Nanobody design against a group II intron maturase-specific domain-containing protein

The target was a group II intron maturase-specific domain-containing protein from Bacteroidota.

Target sequence, possibly a single domain: MTFKSVVGIAQKLNPRIRGWINYYGKYRISNLHSVFKLVNLRLVRWARIRYKRYKTSIKRAYKWLTRVQQQYPYLFYHWQLGFLS

Starting nanobody, numbered sequentially along the chain: QVQLQESGGGLVQAGGSLRLSCAASGSTYIPLLMGWYRQAPGKEREFVATITLFGRTNYADSVKGRFTISRDNAKNTVYLQMNSLKPEDTAVYYCAVDTRLIYPFPGNYDYWGQGTQVTVSS

Co-folded model of the target and the binder:
Amino acid sequence: MTFKSVVGIAQKLNPRIRGWINYYGKYRISNLHSVFKLVNLRLVRWARIRYKRYKTSIKRAYKWLTRVQQQYPYLFYHWQLGFLS
Amino acid sequence: QVQLQESGGGLVQAGGSLRLSCAASGSTYIPLLMGWYRQAPGKEREFVATITLFGRTNYADSVKGRFTISRDNAKNTVYLQMNSLKPEDTAVYYCAVDTRLIYPFPGNYDYWGQGTQVTVSS
């Protein structure tokens, strides 16, 4: 599966992120932490497939994720709420 | 249908400390944004501090370094630790909560507390 940009991923994923916040936020916030950690990891893995410079270094891909979060802090709903990296 | 219960206000001498608490209760969604505002006599209500569900904070310049906002998501409670209090901090402090909005944040809160008086004497 190939997405053309991280903006496109956010558009597809944000409705699902909102649903997870609504479902888990009252009673199961630890599940929410686990889900959003996996979402951020999937973004890192997507970047490693998308960009050759990140393919061999997960550390560089996480630095890419941090840079995106700094430039677009509201791109994903969980980032807006303070769930980074 | 969120109900907000504020506590911790009172009279304190300049240089002193107070800790405000605000517990949110009800059958609605978890508060995504919680905050503190204050209103002194004859002035408009002003922003003090906010905190998001996962701990992103923002402070008014007038309180940075002296006030710390925090929250306990298990208790749906927000706190304001106020140190180095000045007479200018005297106001009614209001808790505010938003359960609906993620972004863009419009500054409208869907629930407000009734306020707690903080008085700082010189």

All structures and binding effects described here were computed rather than measured, so each is a prediction.

The first variant, F54L in CDR2, was predicted to strengthen binding. The binder's Phe54 had lain against target Leu32, His33, Phe36, Leu81, Gly82 and Phe83, with a backbone hydrogen bond to Leu81. Leucine kept only the packing with Phe36 and Leu81, but CDR1 gained contacts with target Arg18, Ile21 and Asn22. The smaller hydrophobic residue may have let the nanobody settle more favorably as a whole. This variant became the reference.

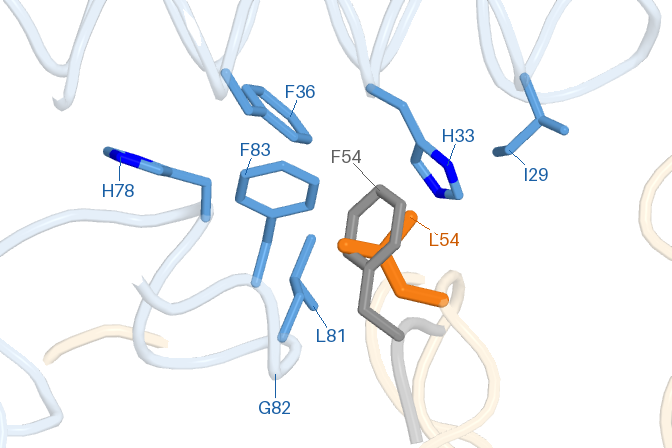
F54L near target Phe36, Leu81 and Phe83, with the old side chain in gray, the new one in orange and target residues in blue. Here and below, any dashes link polar atoms that lie close in one sampled model; some don't hold up in repeat predictions, and the text doesn't count them.

Combining I30S, I102F and P104L weakened predicted binding greatly, and the variant was dropped. In the reference, the binder's Ile30 touched target Ile21, Gly25 and Lys26, its Ile102 rested on target Tyr77, and its Pro104 grazed target Gln80. The variant could not be placed reliably on the target. Lost nonpolar surface at position 30 or extra bulk in CDR3 could have been responsible.

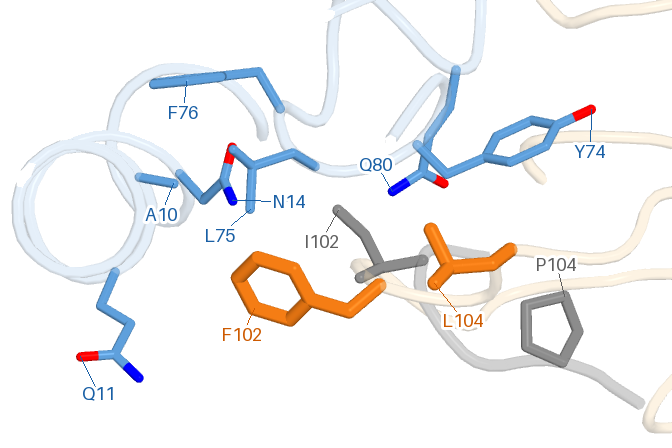
I102F and P104L, with target residues including Tyr74, Phe76 and Gln80.

P104S in CDR3 was predicted to weaken binding and was not kept. Serine, like proline, only brushed target Gln80. Packing appeared elsewhere on target Ile21 and Tyr77, but the binder's Ile102 lost its backbone hydrogen bond to Gln80. Proline restricts the backbone, so it may have mattered more for loop shape than for direct contact.

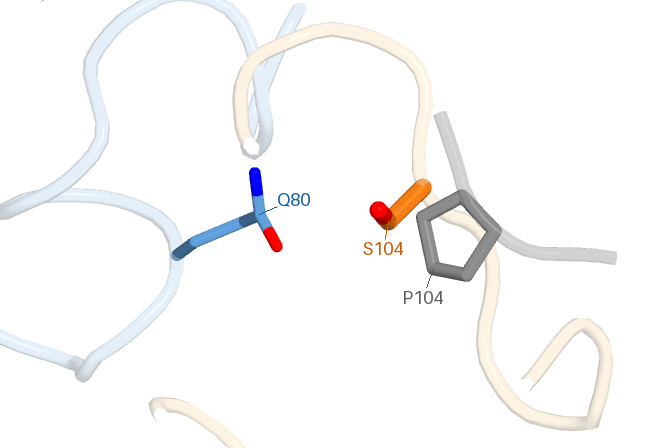
P104S beside target Gln80.

With Y29W, L32E and R100S together, predicted binding was much weaker, and the reference stayed. The binder's Tyr29 had leaned on target Arg18, its Leu32 on Arg18, Tyr77 and Leu81, and its Arg100 had just reached Tyr77. No dependable bound arrangement emerged. Placing a charged glutamate against a partly hydrophobic surface was a plausible cause, although the mutations were not separated.

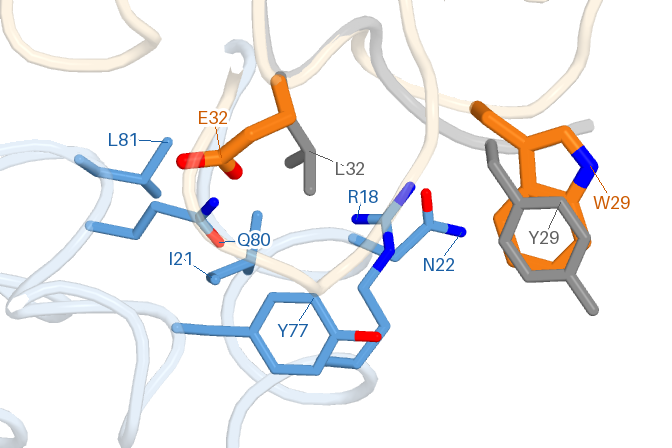
Y29W and L32E overlaid on the reference pose, near target Arg18, Ile21, Tyr77 and Leu81.

T99R in CDR3 was predicted to weaken binding sharply and was discarded. The binder's Thr99 had made a backbone hydrogen bond to target Arg18, whereas the variant's position on the target was uncertain. A long, positively charged side chain may have crowded or repelled that arginine.

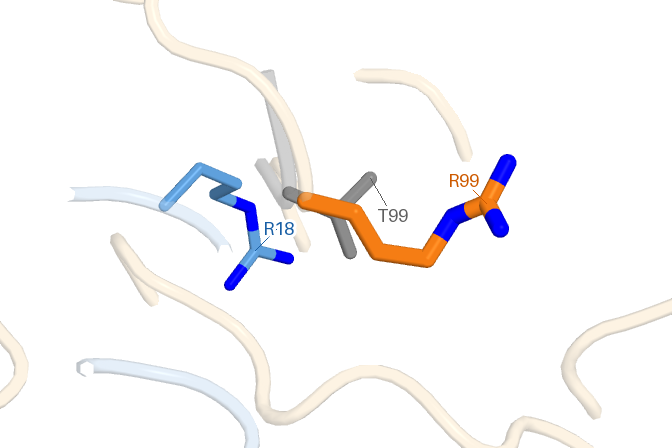
T99R beside target Arg18.

R56Q in CDR2 weakened modeled binding severely, so arginine was retained. The binder's Arg56 had rested against target Gly82, and the glutamine variant gave no trustworthy complex. Arginine's reach or charge may have mattered, but that modest contact did not explain so large a loss.

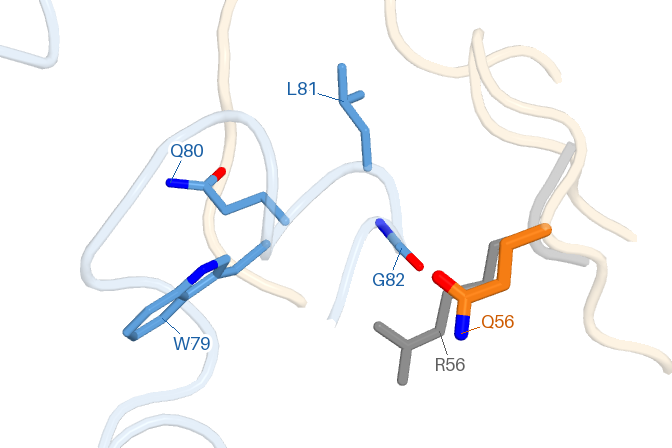
R56Q near target Trp79, Gln80, Leu81 and Gly82.

The variant carrying I30V, T52F and R100K was predicted to bind far more weakly and was set aside. Its placement was unresolved. Valine shortened a side chain that had touched target Ile21, and lysine preserved the charge at a marginal contact. The binder's Thr52 had hydrogen-bonded to the backbone of target Leu81, which a phenyl ring cannot do, making the bulky T52F a reasonable but unproven suspect.

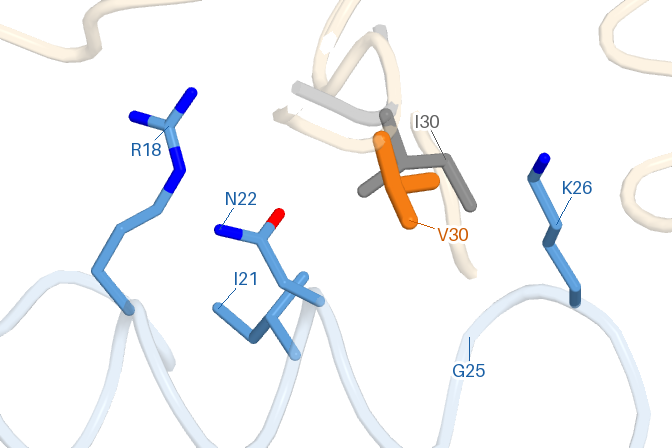
I30V among target Arg18, Ile21, Asn22, Gly25 and Lys26.

L53V in CDR2 strengthened predicted binding and joined F54L in the reference. The binder's Leu53 had contacted target Leu81, while valine touched both Leu81 and Ile21. The binder's Leu32 also reached Ile21, and its framework residue Asn73 gained a hydrogen bond to the backbone of target Gly25 and contact with Lys26. The compact, branched side chain seemed to permit a closer fit, outweighing the loss of the hydrogen bond from binder Thr52 to Leu81.

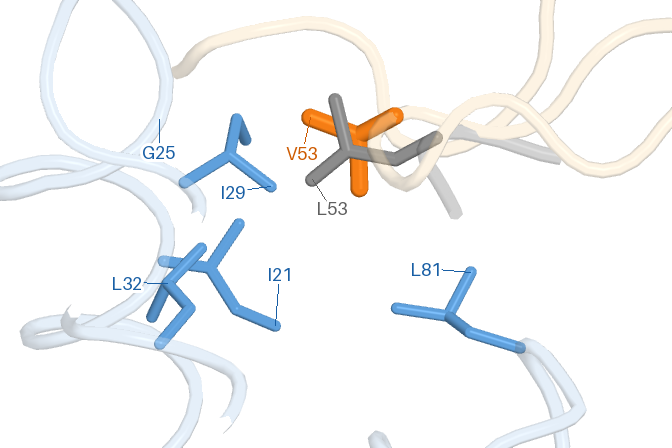
L53V with target residues including Ile21, Gly25 and Leu81.

For I30L, T52L and L101V together, the prediction was much weaker binding, and none was adopted. The binder's residue 30 kept its backbone hydrogen bonds but exchanged target Ile21 for Lys26. Its residue 52 still touched target Leu81, and its residue 101 moved from target Gln80 to Tyr77. The binder's Leu54 also lost target Phe36. Poorer hydrophobic packing may have contributed, though no single mutation could be blamed.

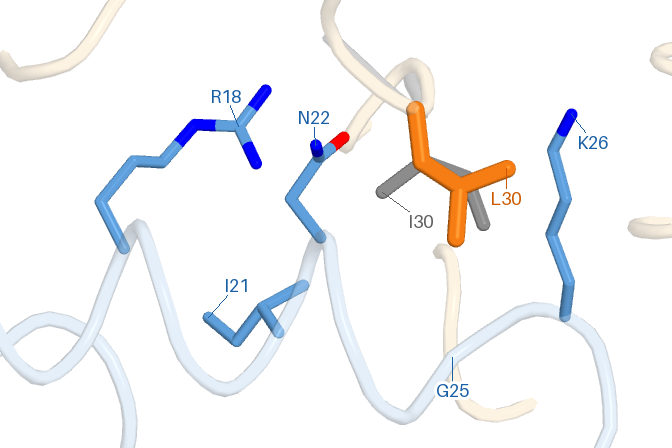
I30L near target Ile21, Gly25 and Lys26.

I30V alone was predicted to weaken binding, leaving the reference unchanged. Valine preserved the backbone hydrogen bonds to target Arg18 and Asn22, but touched Lys26 in place of Ile21 and Gly25. A new contact between binder Leu54 and target Phe83 apparently did not make up for the packing that isoleucine had provided.

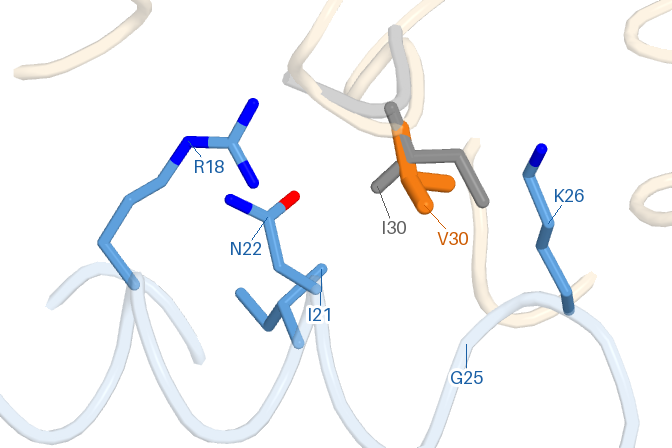
I30V with target Ile21, Asn22, Gly25 and Lys26.

Together, T28S, I30V and T52N were predicted to strengthen binding, and all three entered the reference. The binder's Ser28 kept the backbone hydrogen bond to target Asn22. Its Val30 retained those to target Arg18 and Asn22, while lying against Asn22 and Lys26 instead of Ile21 and Gly25. The binder's Asn52 restored the hydrogen bond to the backbone of target Leu81. Because I30V alone had been unfavorable, the gain presumably depended on one or both of its companions. An amide able to donate a hydrogen bond to the target backbone offered the clearest explanation, but T52N was never tested alone.

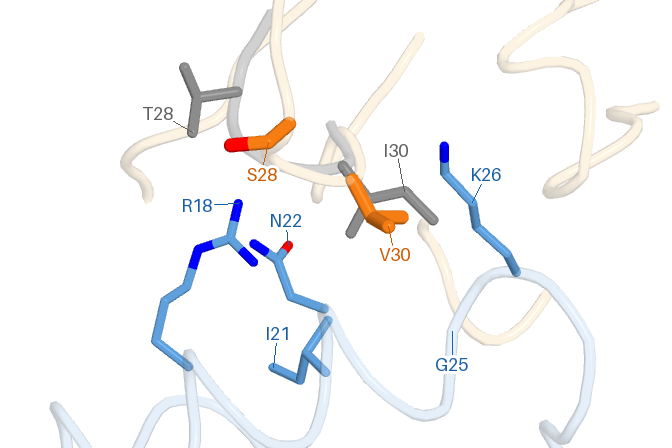
I30V and T28S near target Arg18, Asn22 and Lys26.

L54I, T99L and P104S in combination weakened predicted binding and were not carried forward. The binder's Ile54 held target Leu81 but lost Phe36, its Leu99 kept the backbone hydrogen bond to target Arg18, and its Ser104 formed one to target Gln80. The binder's Arg100 gained contacts with target Tyr77 and Gln80, and its Tyr103 bonded to the backbone of target Tyr74. However, binder Ile102 lost both its Tyr77 packing and its Gln80 hydrogen bond. That bond had also vanished with P104S alone, supporting a structural role for proline.

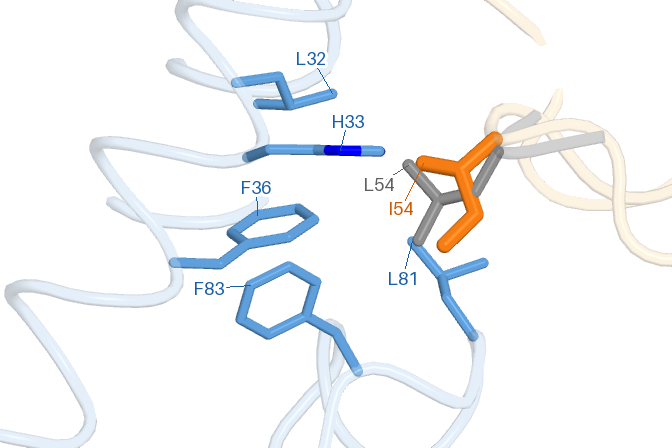
L54I with target residues including Phe36, Leu81 and Phe83.

V53N was predicted to weaken binding greatly, so valine stayed. The binder's Val53 had sat against target Ile21 and Leu81, and with asparagine no reliable binding mode was found. A polar amide would probably pay a penalty for shedding water beside these aliphatic side chains.

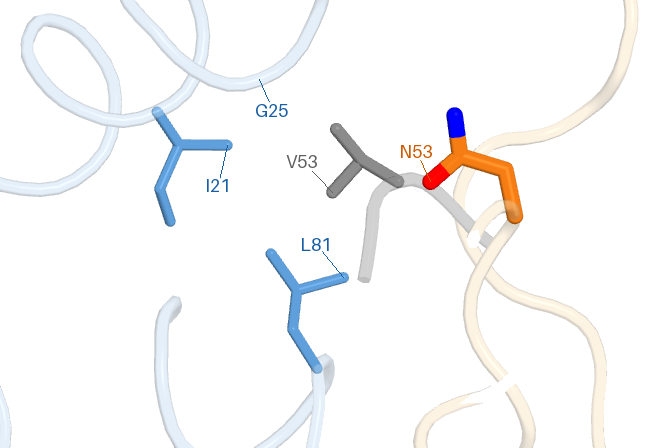
V53N near target Ile21, Gly25 and Leu81.

Introducing S28R, V30S and L32I caused a large drop in predicted binding, and the reference stood. The binder's Ser28 and Val30 had both engaged target Asn22, while its Leu32 spanned target Arg18, Ile21 and Tyr77. The variant's model was too uncertain to reveal new contacts. Added charge, lost nonpolar surface or altered branching could each have disturbed CDR1.

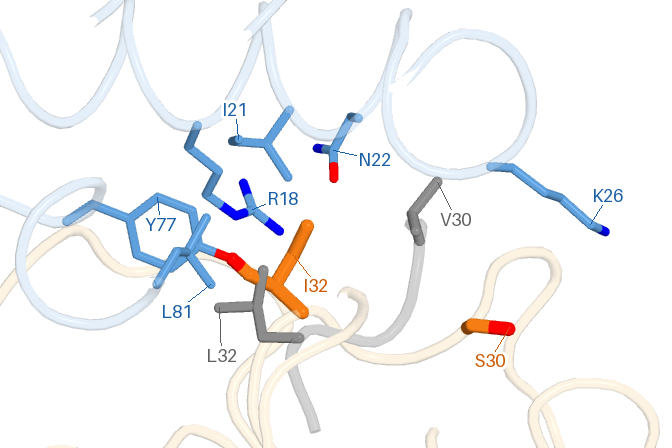
L32I and V30S near target Arg18, Ile21, Asn22 and Tyr77.

Y29F in CDR1 weakened computed binding and was not retained. Both rings lay against target Arg18, so the contacts did not explain the difference. The tyrosine hydroxyl appeared useful, perhaps through its effect on solvation or on the ring's interaction with arginine.

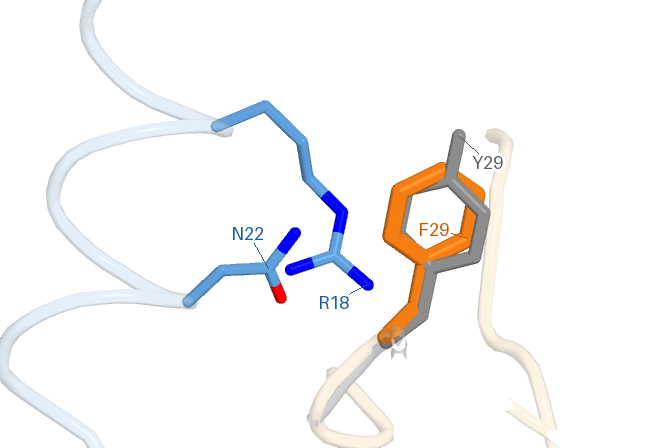
Y29F beside target Arg18 and Asn22.

A variant with N52S, L101T and Y103L was predicted to bind much more weakly and was rejected. It had no well-defined position on the target. The binder's Leu101 and Tyr103 had only skimmed target Gln80, whereas its Asn52 had bonded to the backbone of target Leu81. Serine may have been too short to keep that bond, or the other mutations may have reshaped CDR3.

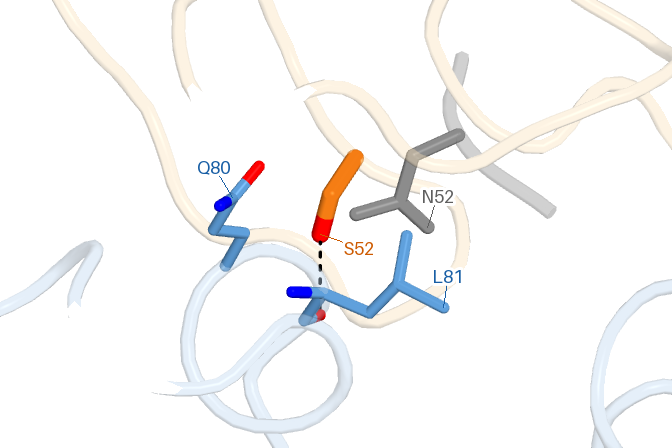
N52S beside target Gln80 and Leu81.

The best design carried T28S, I30V, T52N, L53V and F54L. It was predicted to bind far more strongly than the starting nanobody, and its interface was modeled with confidence.

Final sequence: QVQLQESGGGLVQAGGSLRLSCAASGSSYVPLLMGWYRQAPGKEREFVATINVLGRTNYADSVKGRFTISRDNAKNTVYLQMNSLKPEDTAVYYCAVDTRLIYPFPGNYDYWGQGTQVTVSS

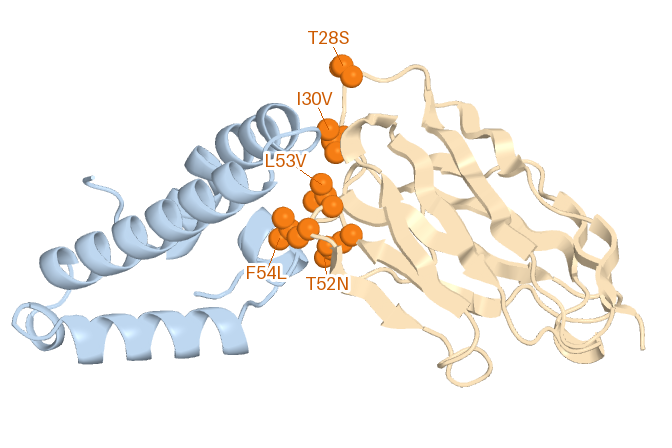
The whole final complex, with the target in pale blue, the binder in pale orange and side chains that differ from the start as orange spheres.

Against this target, the predictions favored a CDR2 with modest hydrophobic side chains: Val53 against target Ile21 and Leu81, and Leu54 against target Phe36 and Leu81. Beside them, they favored keeping binder Arg56 and, less certainly, placing asparagine at position 52 to reach the Leu81 backbone. In CDR1, the preferred arrangement had backbone hydrogen bonds from positions 28 and 30 to the target helix bearing Arg18 and Asn22, tyrosine at 29, a branched nonpolar residue at 30 and leucine at 32. Framework residues Asn73 and Ala74 extended the interface over target Gly25 to Tyr27. In CDR3, Thr99 bonded to target Arg18 and Ile102 engaged target Tyr77 and Gln80, probably supported by Pro104.

Single mutations argued against asparagine at binder position 53, glutamine at 56, arginine at 99, phenylalanine at 29, serine at 104 and valine at 30 without its companion changes. Combined variants also cast doubt on serine at 30, negative charge at 32 and large hydrophobic residues at 52. Overall, the predictions favored side chains that let the loops fit the target together over those that simply made more contacts at one position.